A minibinder against a Caudoviricetes DUF1367 family protein

This site on a DUF1367 family protein from Caudoviricetes posed a mixed chemical problem. Leucine, isoleucine and tryptophan side chains lay among acidic residues and polar loops, so a binder had to cover nonpolar surface without stranding groups that need hydrogen bonds. All structures and binding effects described here were computed, not measured.

Target sequence: MKILVVKTLNGLKPAYDSDKEIFNKMPLNETFEIEYIKKRNVKFHRKFFSLLKLAYENQSDYRVLEDMRRDLLIVSGNYDEQVCKITGEVYKKAHSINFSNMDDLQFNEVYTSVKNVICKWLGIDNETLDEEINQYF

Starting 63-residue binder: QSKRAPTPEERQRYIAIFERLLRQARARGDREAVRALERVIRVAREGFSFGFLARYMHRKYSQ

In the starting model, the binder's second helix met the target around Gln59 and Leu122. A short binder loop ran past target Glu57, and the third helix lay against target Leu54, Ile124 and Thr128. Each variant was built from and compared with the parent sequence, meaning the best design at that point. Substitutions always refer to the binder.

1. In the computational screen, F48E, F50Q and M57N together were predicted to weaken binding. Loop residue Phe48 had rested against target Tyr56 and Arg63, while Phe50 and Met57 made only glancing contacts. The variant could not be placed reliably on the target. Replacing three nonpolar side chains with polar ones may have cost packing, though their separate effects were unresolved.

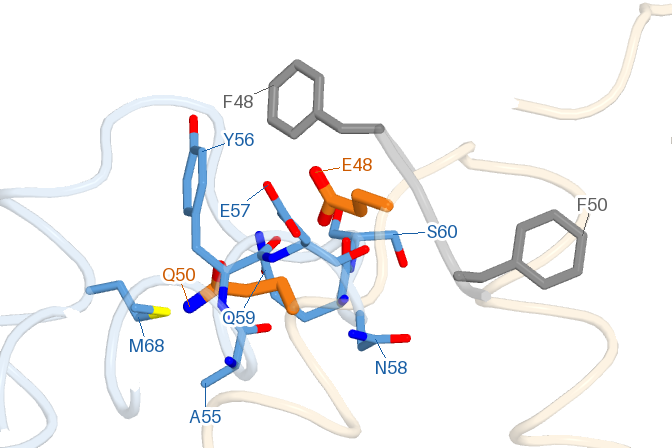
F48E and F50Q are overlaid on the parent pose near target Tyr56, Glu57 and Asn58, with old side chains gray, new ones orange and target residues blue. Here and below, any dashes link polar atoms that lie close in one sampled model; some don't hold up in repeat predictions, and the text doesn't count them.

2. R39M, S49Y and F52D seemed to diminish predicted affinity, and no dependable pose emerged. Arg39 in helix 2 had hydrogen-bonded to the backbone of target Trp121 and Leu122, which a methionine side chain cannot do. Ser49 had paired backbone to backbone with target Glu57. Phe52 in helix 3 had packed against target Leu54, Ile124, Thr128 and Glu132, a poor setting for a short, acidic aspartate.

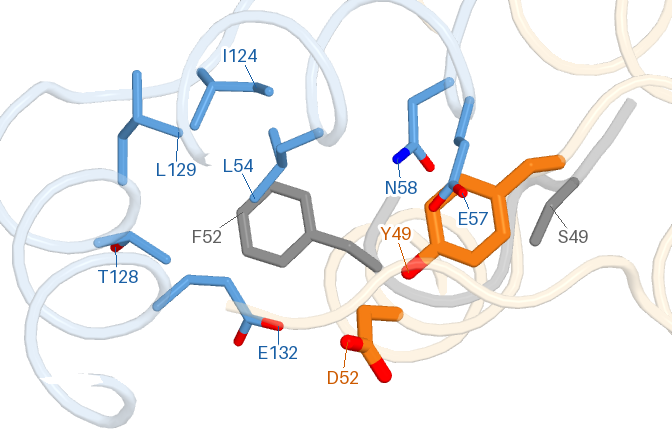
F52D and S49Y are overlaid on the parent pose near target Leu54, Glu57 and Ile124.

3. The combination of R39K, F48M and Y56K impaired modelled binding and left the pose uncertain. Binder Tyr56 in helix 3 had both covered target Ile124 and Thr128 and hydrogen-bonded to target Asp125, a double role that flexible lysine would struggle to fill. The variant also lost the forked guanidinium of Arg39 and the ring of Phe48, so no single cause stood out.

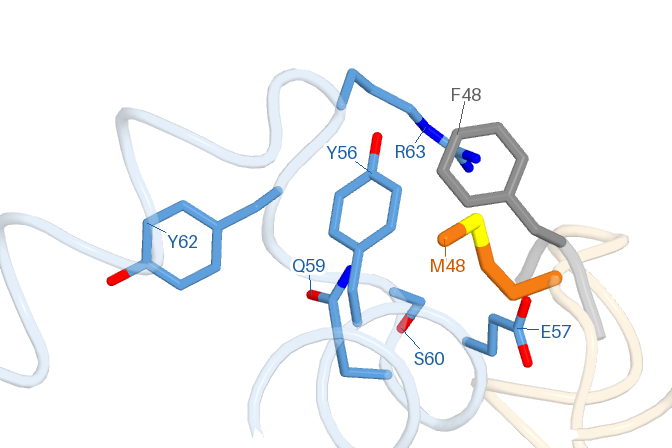
F48M is overlaid on the parent pose near target Tyr56 and Arg63.

4. With G47Q and G51S in place, the binder was predicted to bind worse. Loop residue Gly47 had brushed target Gln59 and Ser60, and Gly51 in helix 3 had brushed target Asn58. Such light contacts did not explain why the variant lacked a reliable pose. One possibility was that the loop needed the backbone freedom of glycine at position 47.

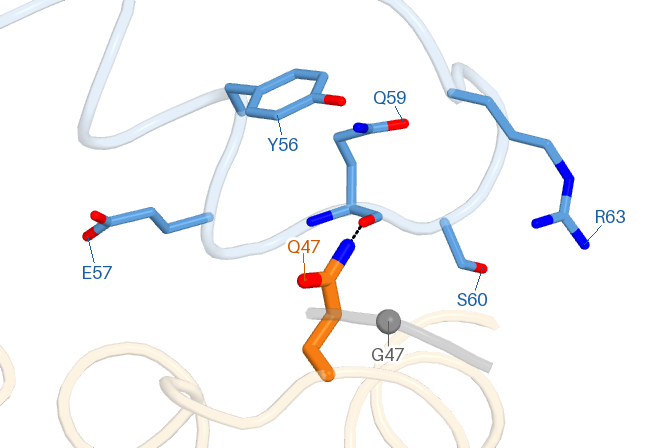
G47Q is shown near target Gln59 and Ser60.

5. The F52N, L53I and Y56F variant was dropped for weaker predicted binding. All three positions sat on the face of helix 3 that met target Ile124, and the new complex could not be modelled with confidence. Asparagine removed a large nonpolar surface, isoleucine moved a branch next to the backbone, and phenylalanine lacked the hydroxyl available for bonding to target Asp125. Any of these could have contributed.

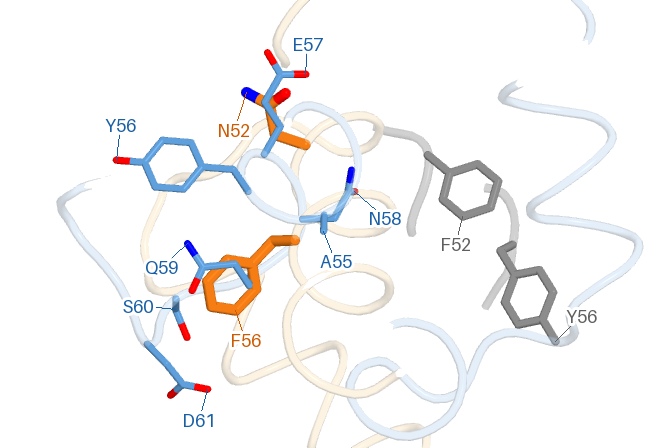
F52N and Y56F are overlaid on the parent pose, with target Glu57, Asn58 and Gln59 drawn.

6. When A36N and G51A were applied, predicted binding went up, and this variant became the parent sequence. Ala36 in helix 2 had made no steady contact, whereas Asn36 just reached target Gly123. Ala51 grazed target Asn58 as glycine had, and binder Met57 now packed on target Gly123. Alanine may have steadied the start of helix 3, since it favors helices more than glycine does, but neither substitution was tested alone.

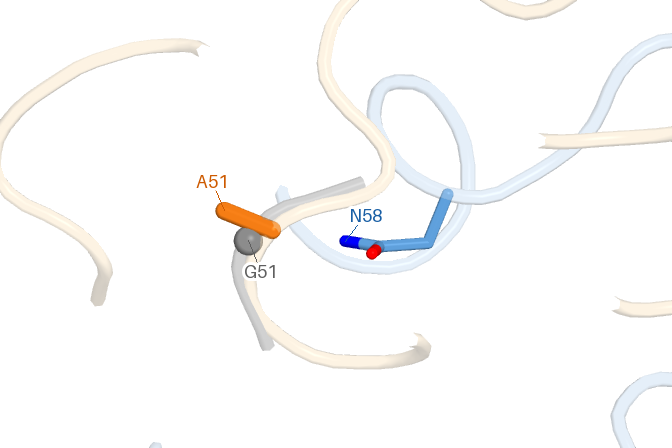
G51A is shown beside target Asn58.

7. In the screen, K3R was predicted to leave binding about unchanged, and it was not retained. Lys3, near the binder's N-terminus, had no steady partner. Arg3 lightly touched target Glu57, and binder Phe52 gained packing on target Asn58, but neither contact brought a clear benefit.

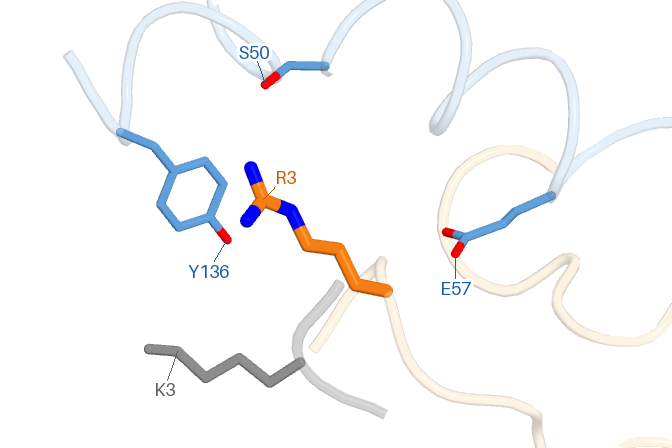
K3R is shown near target Glu57 and Tyr136, with the old binder overlaid on the new pose.

8. E46D with L53I seemed to reduce predicted affinity sharply, leaving no trustworthy pose. Glu46, at the end of helix 2, had made a backbone hydrogen bond with target Arg63. Leu53 had packed against target Asn58 and shared a backbone hydrogen bond with it. Both substitutions were chemically conservative, but a shorter acid or a β-branched side chain could have disturbed the local helix geometry.

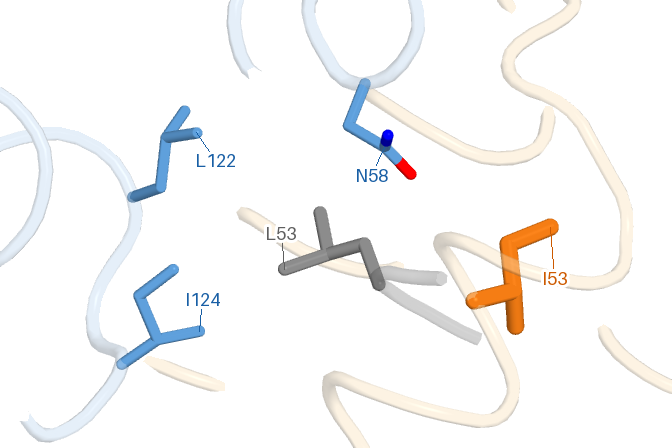
L53I is overlaid on the parent pose near target Asn58, Leu122 and Ile124.

9. Together, Q1M, E46D and F52M worsened modelled binding. Binder Gln1 had lain against target Tyr136, and Phe52 had covered the patch around target Leu54 and Ile124. No reliable pose was found for the variant. Methionine kept position 52 nonpolar but may have filled the space less well than a flat ring, although the accompanying substitutions prevented a firm conclusion.

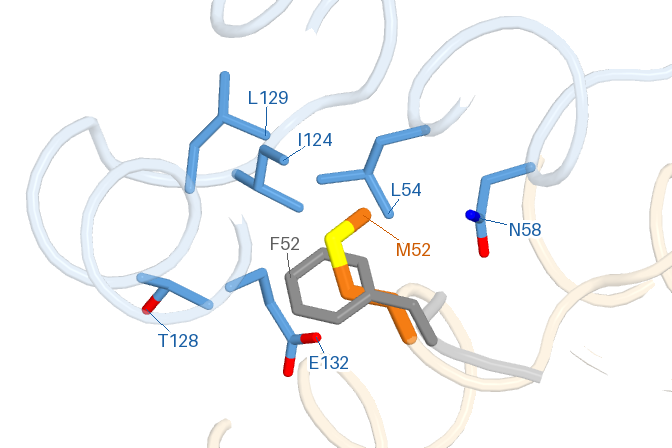
F52M is shown among target Leu54, Ile124, Thr128 and Glu132.

10. Carrying F50Y and R55E, the binder plausibly bound worse, according to the prediction, and its placement became uncertain. Arg55 in helix 3 had formed a salt bridge with target Glu132, so glutamate would have turned attraction into repulsion. Phe50 had by now paired with target Glu57 through the backbone, and the cost of its added hydroxyl could not be separated here.

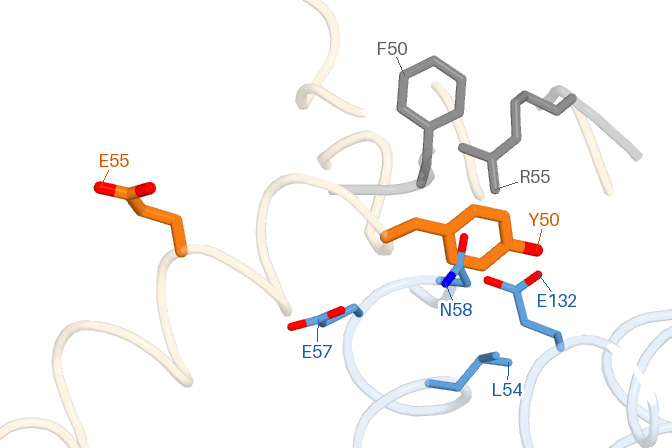
F50Y and R55E are overlaid on the parent pose near target Glu57 and Glu132.

11. The N36Y variant was set aside because its predicted binding was far weaker. Asn36 had only skimmed target Gly123, so lost contact hardly accounted for the absence of a credible pose. Since both alanine and asparagine had been accommodated, tyrosine was probably too bulky beside this target loop.

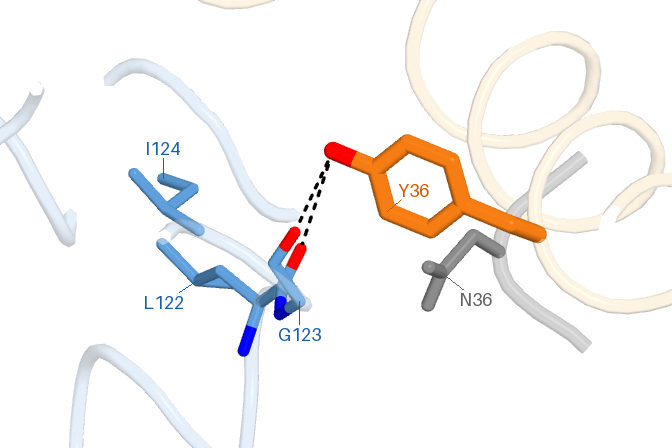
N36Y is shown near target Leu122, Gly123 and Ile124.

12. Once R42E and G47Q were introduced, expected binding went down and the pose was no longer dependable. Arg42 in helix 2 had lightly contacted target Ser60 and Asp61, and glutamate would have put like charges together. Gly47 had sat near target Gln59 and Ser60. Both variants containing G47Q fared worse, but each had another substitution that could have been responsible.

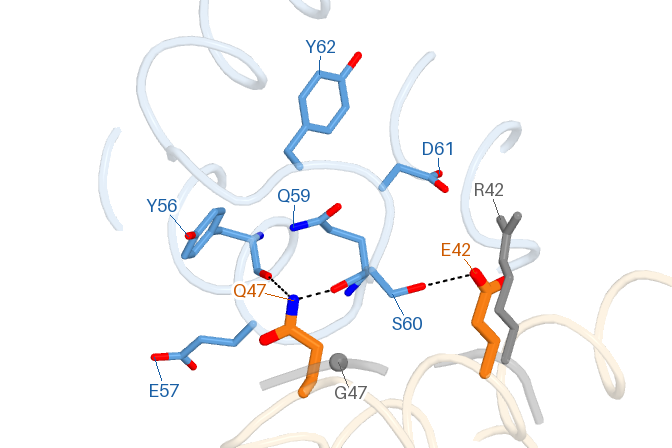
G47Q and R42E are shown near target Gln59, Ser60 and Asp61.

13. Screened alone, R39L was predicted to weaken binding greatly, with no convincing pose. Arg39 had packed on target Trp121 and Leu122 while hydrogen-bonding to the Trp121 backbone. Leucine offered nonpolar surface but neither the reach nor the hydrogen-bond donors. The variants containing methionine or lysine here had also fared worse, consistent with a need for the guanidinium group itself.

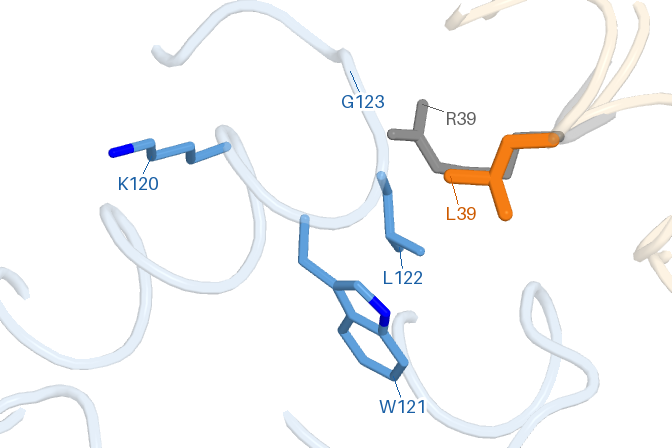
R39L is overlaid on the parent pose near target Trp121 and Leu122.

14. K3R, E46D and F48A appeared to enhance predicted affinity, and all three entered the parent sequence. Arg3 now packed on target Tyr136. Asp46 rested against target Ser60 and hydrogen-bonded to it, replacing the bond to target Arg63. Ala48 gave up the packing on target Tyr56 and only brushed target Glu57 and Gln59. K3R had been neutral alone and E46D had appeared in two weaker variants, so the gain may have come from F48A or from the combination.

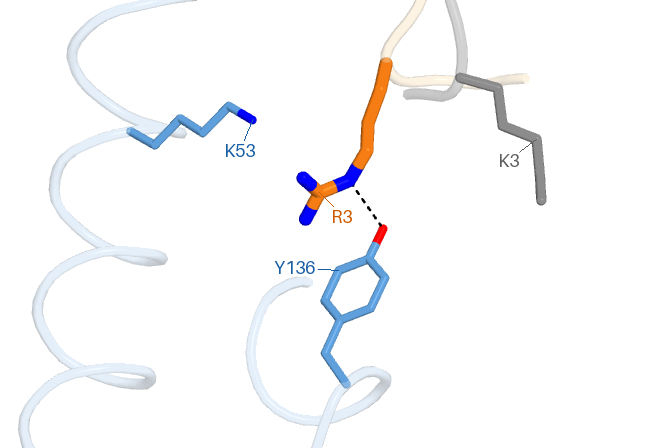
K3R is shown near target Lys53 and Tyr136.

15. S49P greatly improved modelled binding and was carried forward. Ser49 had made a backbone hydrogen bond with target Glu57, whereas Pro49 packed against that residue. Proline has no backbone NH to donate, but binder Phe50 still paired with the Glu57 backbone. The proline ring probably stiffened the loop ahead of helix 3 in a shape suited to the target.

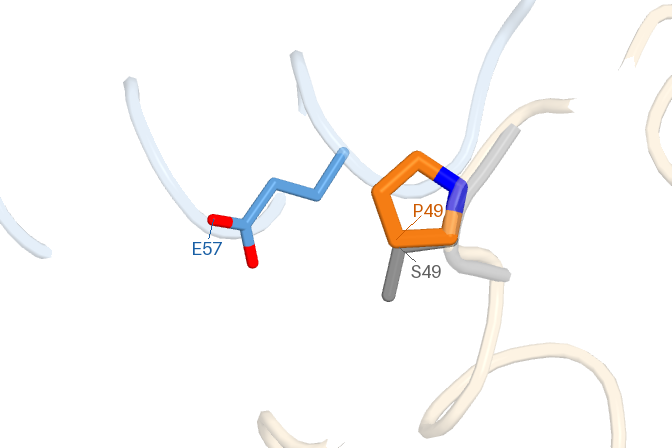
S49P is shown against target Glu57.

16. With F50A in place, the binder was expected to bind far worse, and it could not be positioned with confidence. Phe50 had been hydrogen-bonded to target Glu57 through its backbone, which alanine could in principle also do. That contact therefore did not explain the loss. The ring may instead have supported the binder's own loop structure.

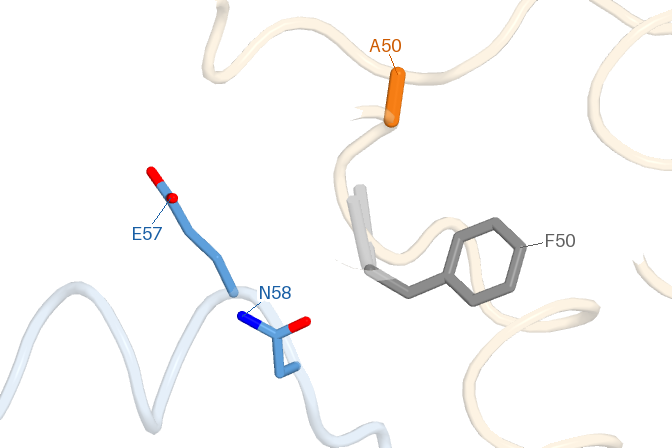
F50A is overlaid on the parent pose near target Glu57 and Asn58.

17. The S2E, R3F and P49Y variant was discarded, its predicted binding being much poorer. Glu2 lost the light contact that Ser2 had made with target Tyr136, and Phe3 only grazed that ring, where Arg3 had packed. Tyr49 still lay on target Glu57 but lacked proline's rigidity. Although binder Phe52 gained packing on target Asn58, Asp46 left target Ser60 and Arg39 lost its bond to the target Leu122 backbone, suggesting a wider shift in the interface.

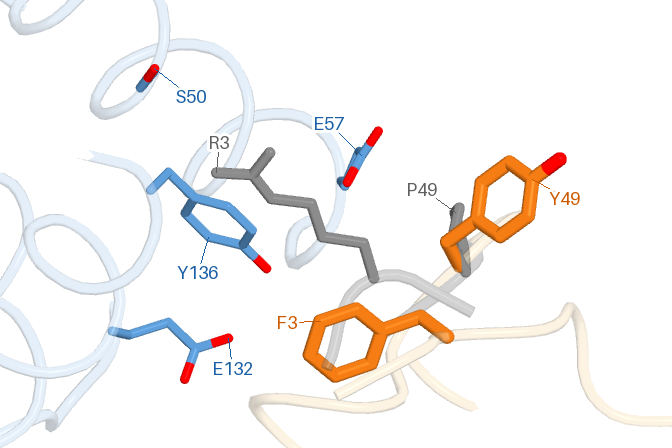
R3F and P49Y are shown near target Glu57, Glu132 and Tyr136.

18. When F50Y was applied alone, predicted binding fell steeply and no reliable pose remained. A single added hydroxyl need not have broken the backbone bond to target Glu57, so the contacts again offered no explanation. Taken with the alanine result and the earlier glutamine variant, this suggested a snug, nonpolar space matched to phenylalanine.

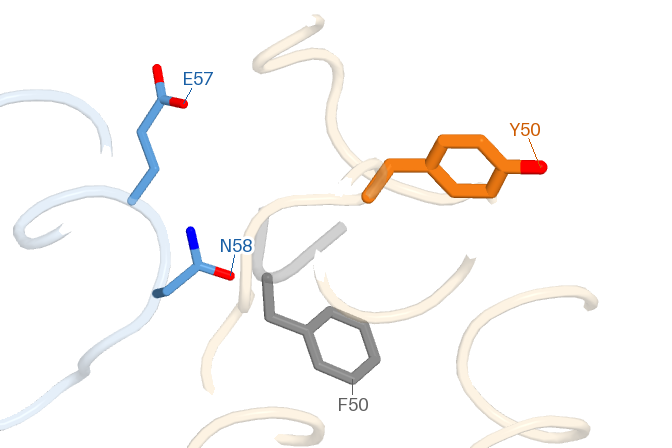
F50Y is overlaid on the parent pose near target Glu57 and Asn58.

The best design was variant 15, which carried K3R, A36N, E46D, F48A, S49P and G51A. It was predicted to bind far better than the starting binder, and its interface was modelled with confidence.

Final sequence: QSRRAPTPEERQRYIAIFERLLRQARARGDREAVRNLERVIRVARDGAPFAFLARYMHRKYSQ

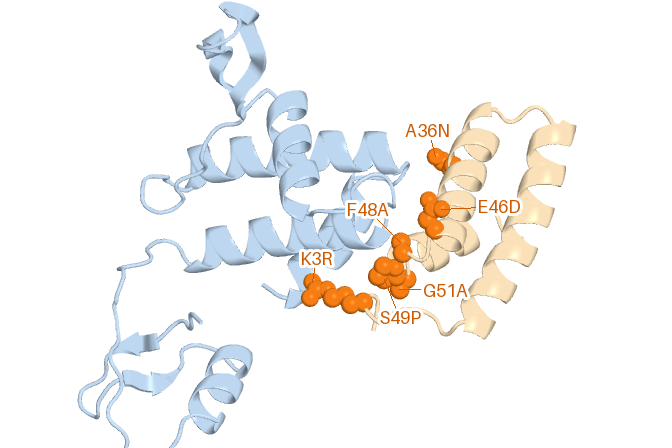
The final complex is shown with the target pale blue, the binder pale orange and the side chains that differ from the start as orange spheres.

For this target, the predictions favored arginine at binder position 39 to bond with the backbone of target Trp121 and Leu122, proline at 49 against target Glu57, and phenylalanine at 50. Single substitutions supported each of these. Helix 3 presented Phe52, Leu53 and Tyr56 to the patch around target Ile124, with Tyr56 also bonding to target Asp125, although these positions were only varied in combination. Arg3 on target Tyr136, Asp46 on target Ser60, and small alanines at 48 and 51 were favored as parts of groups.

The predictions most clearly disfavored a bulky ring at binder position 36, leucine at 39, and either shrinking or hydroxylating Phe50. More tentatively, they argued against replacing Gly47, making position 52 polar, or placing acids at 42 and 55, where they would face the target's Asp61 and Glu132.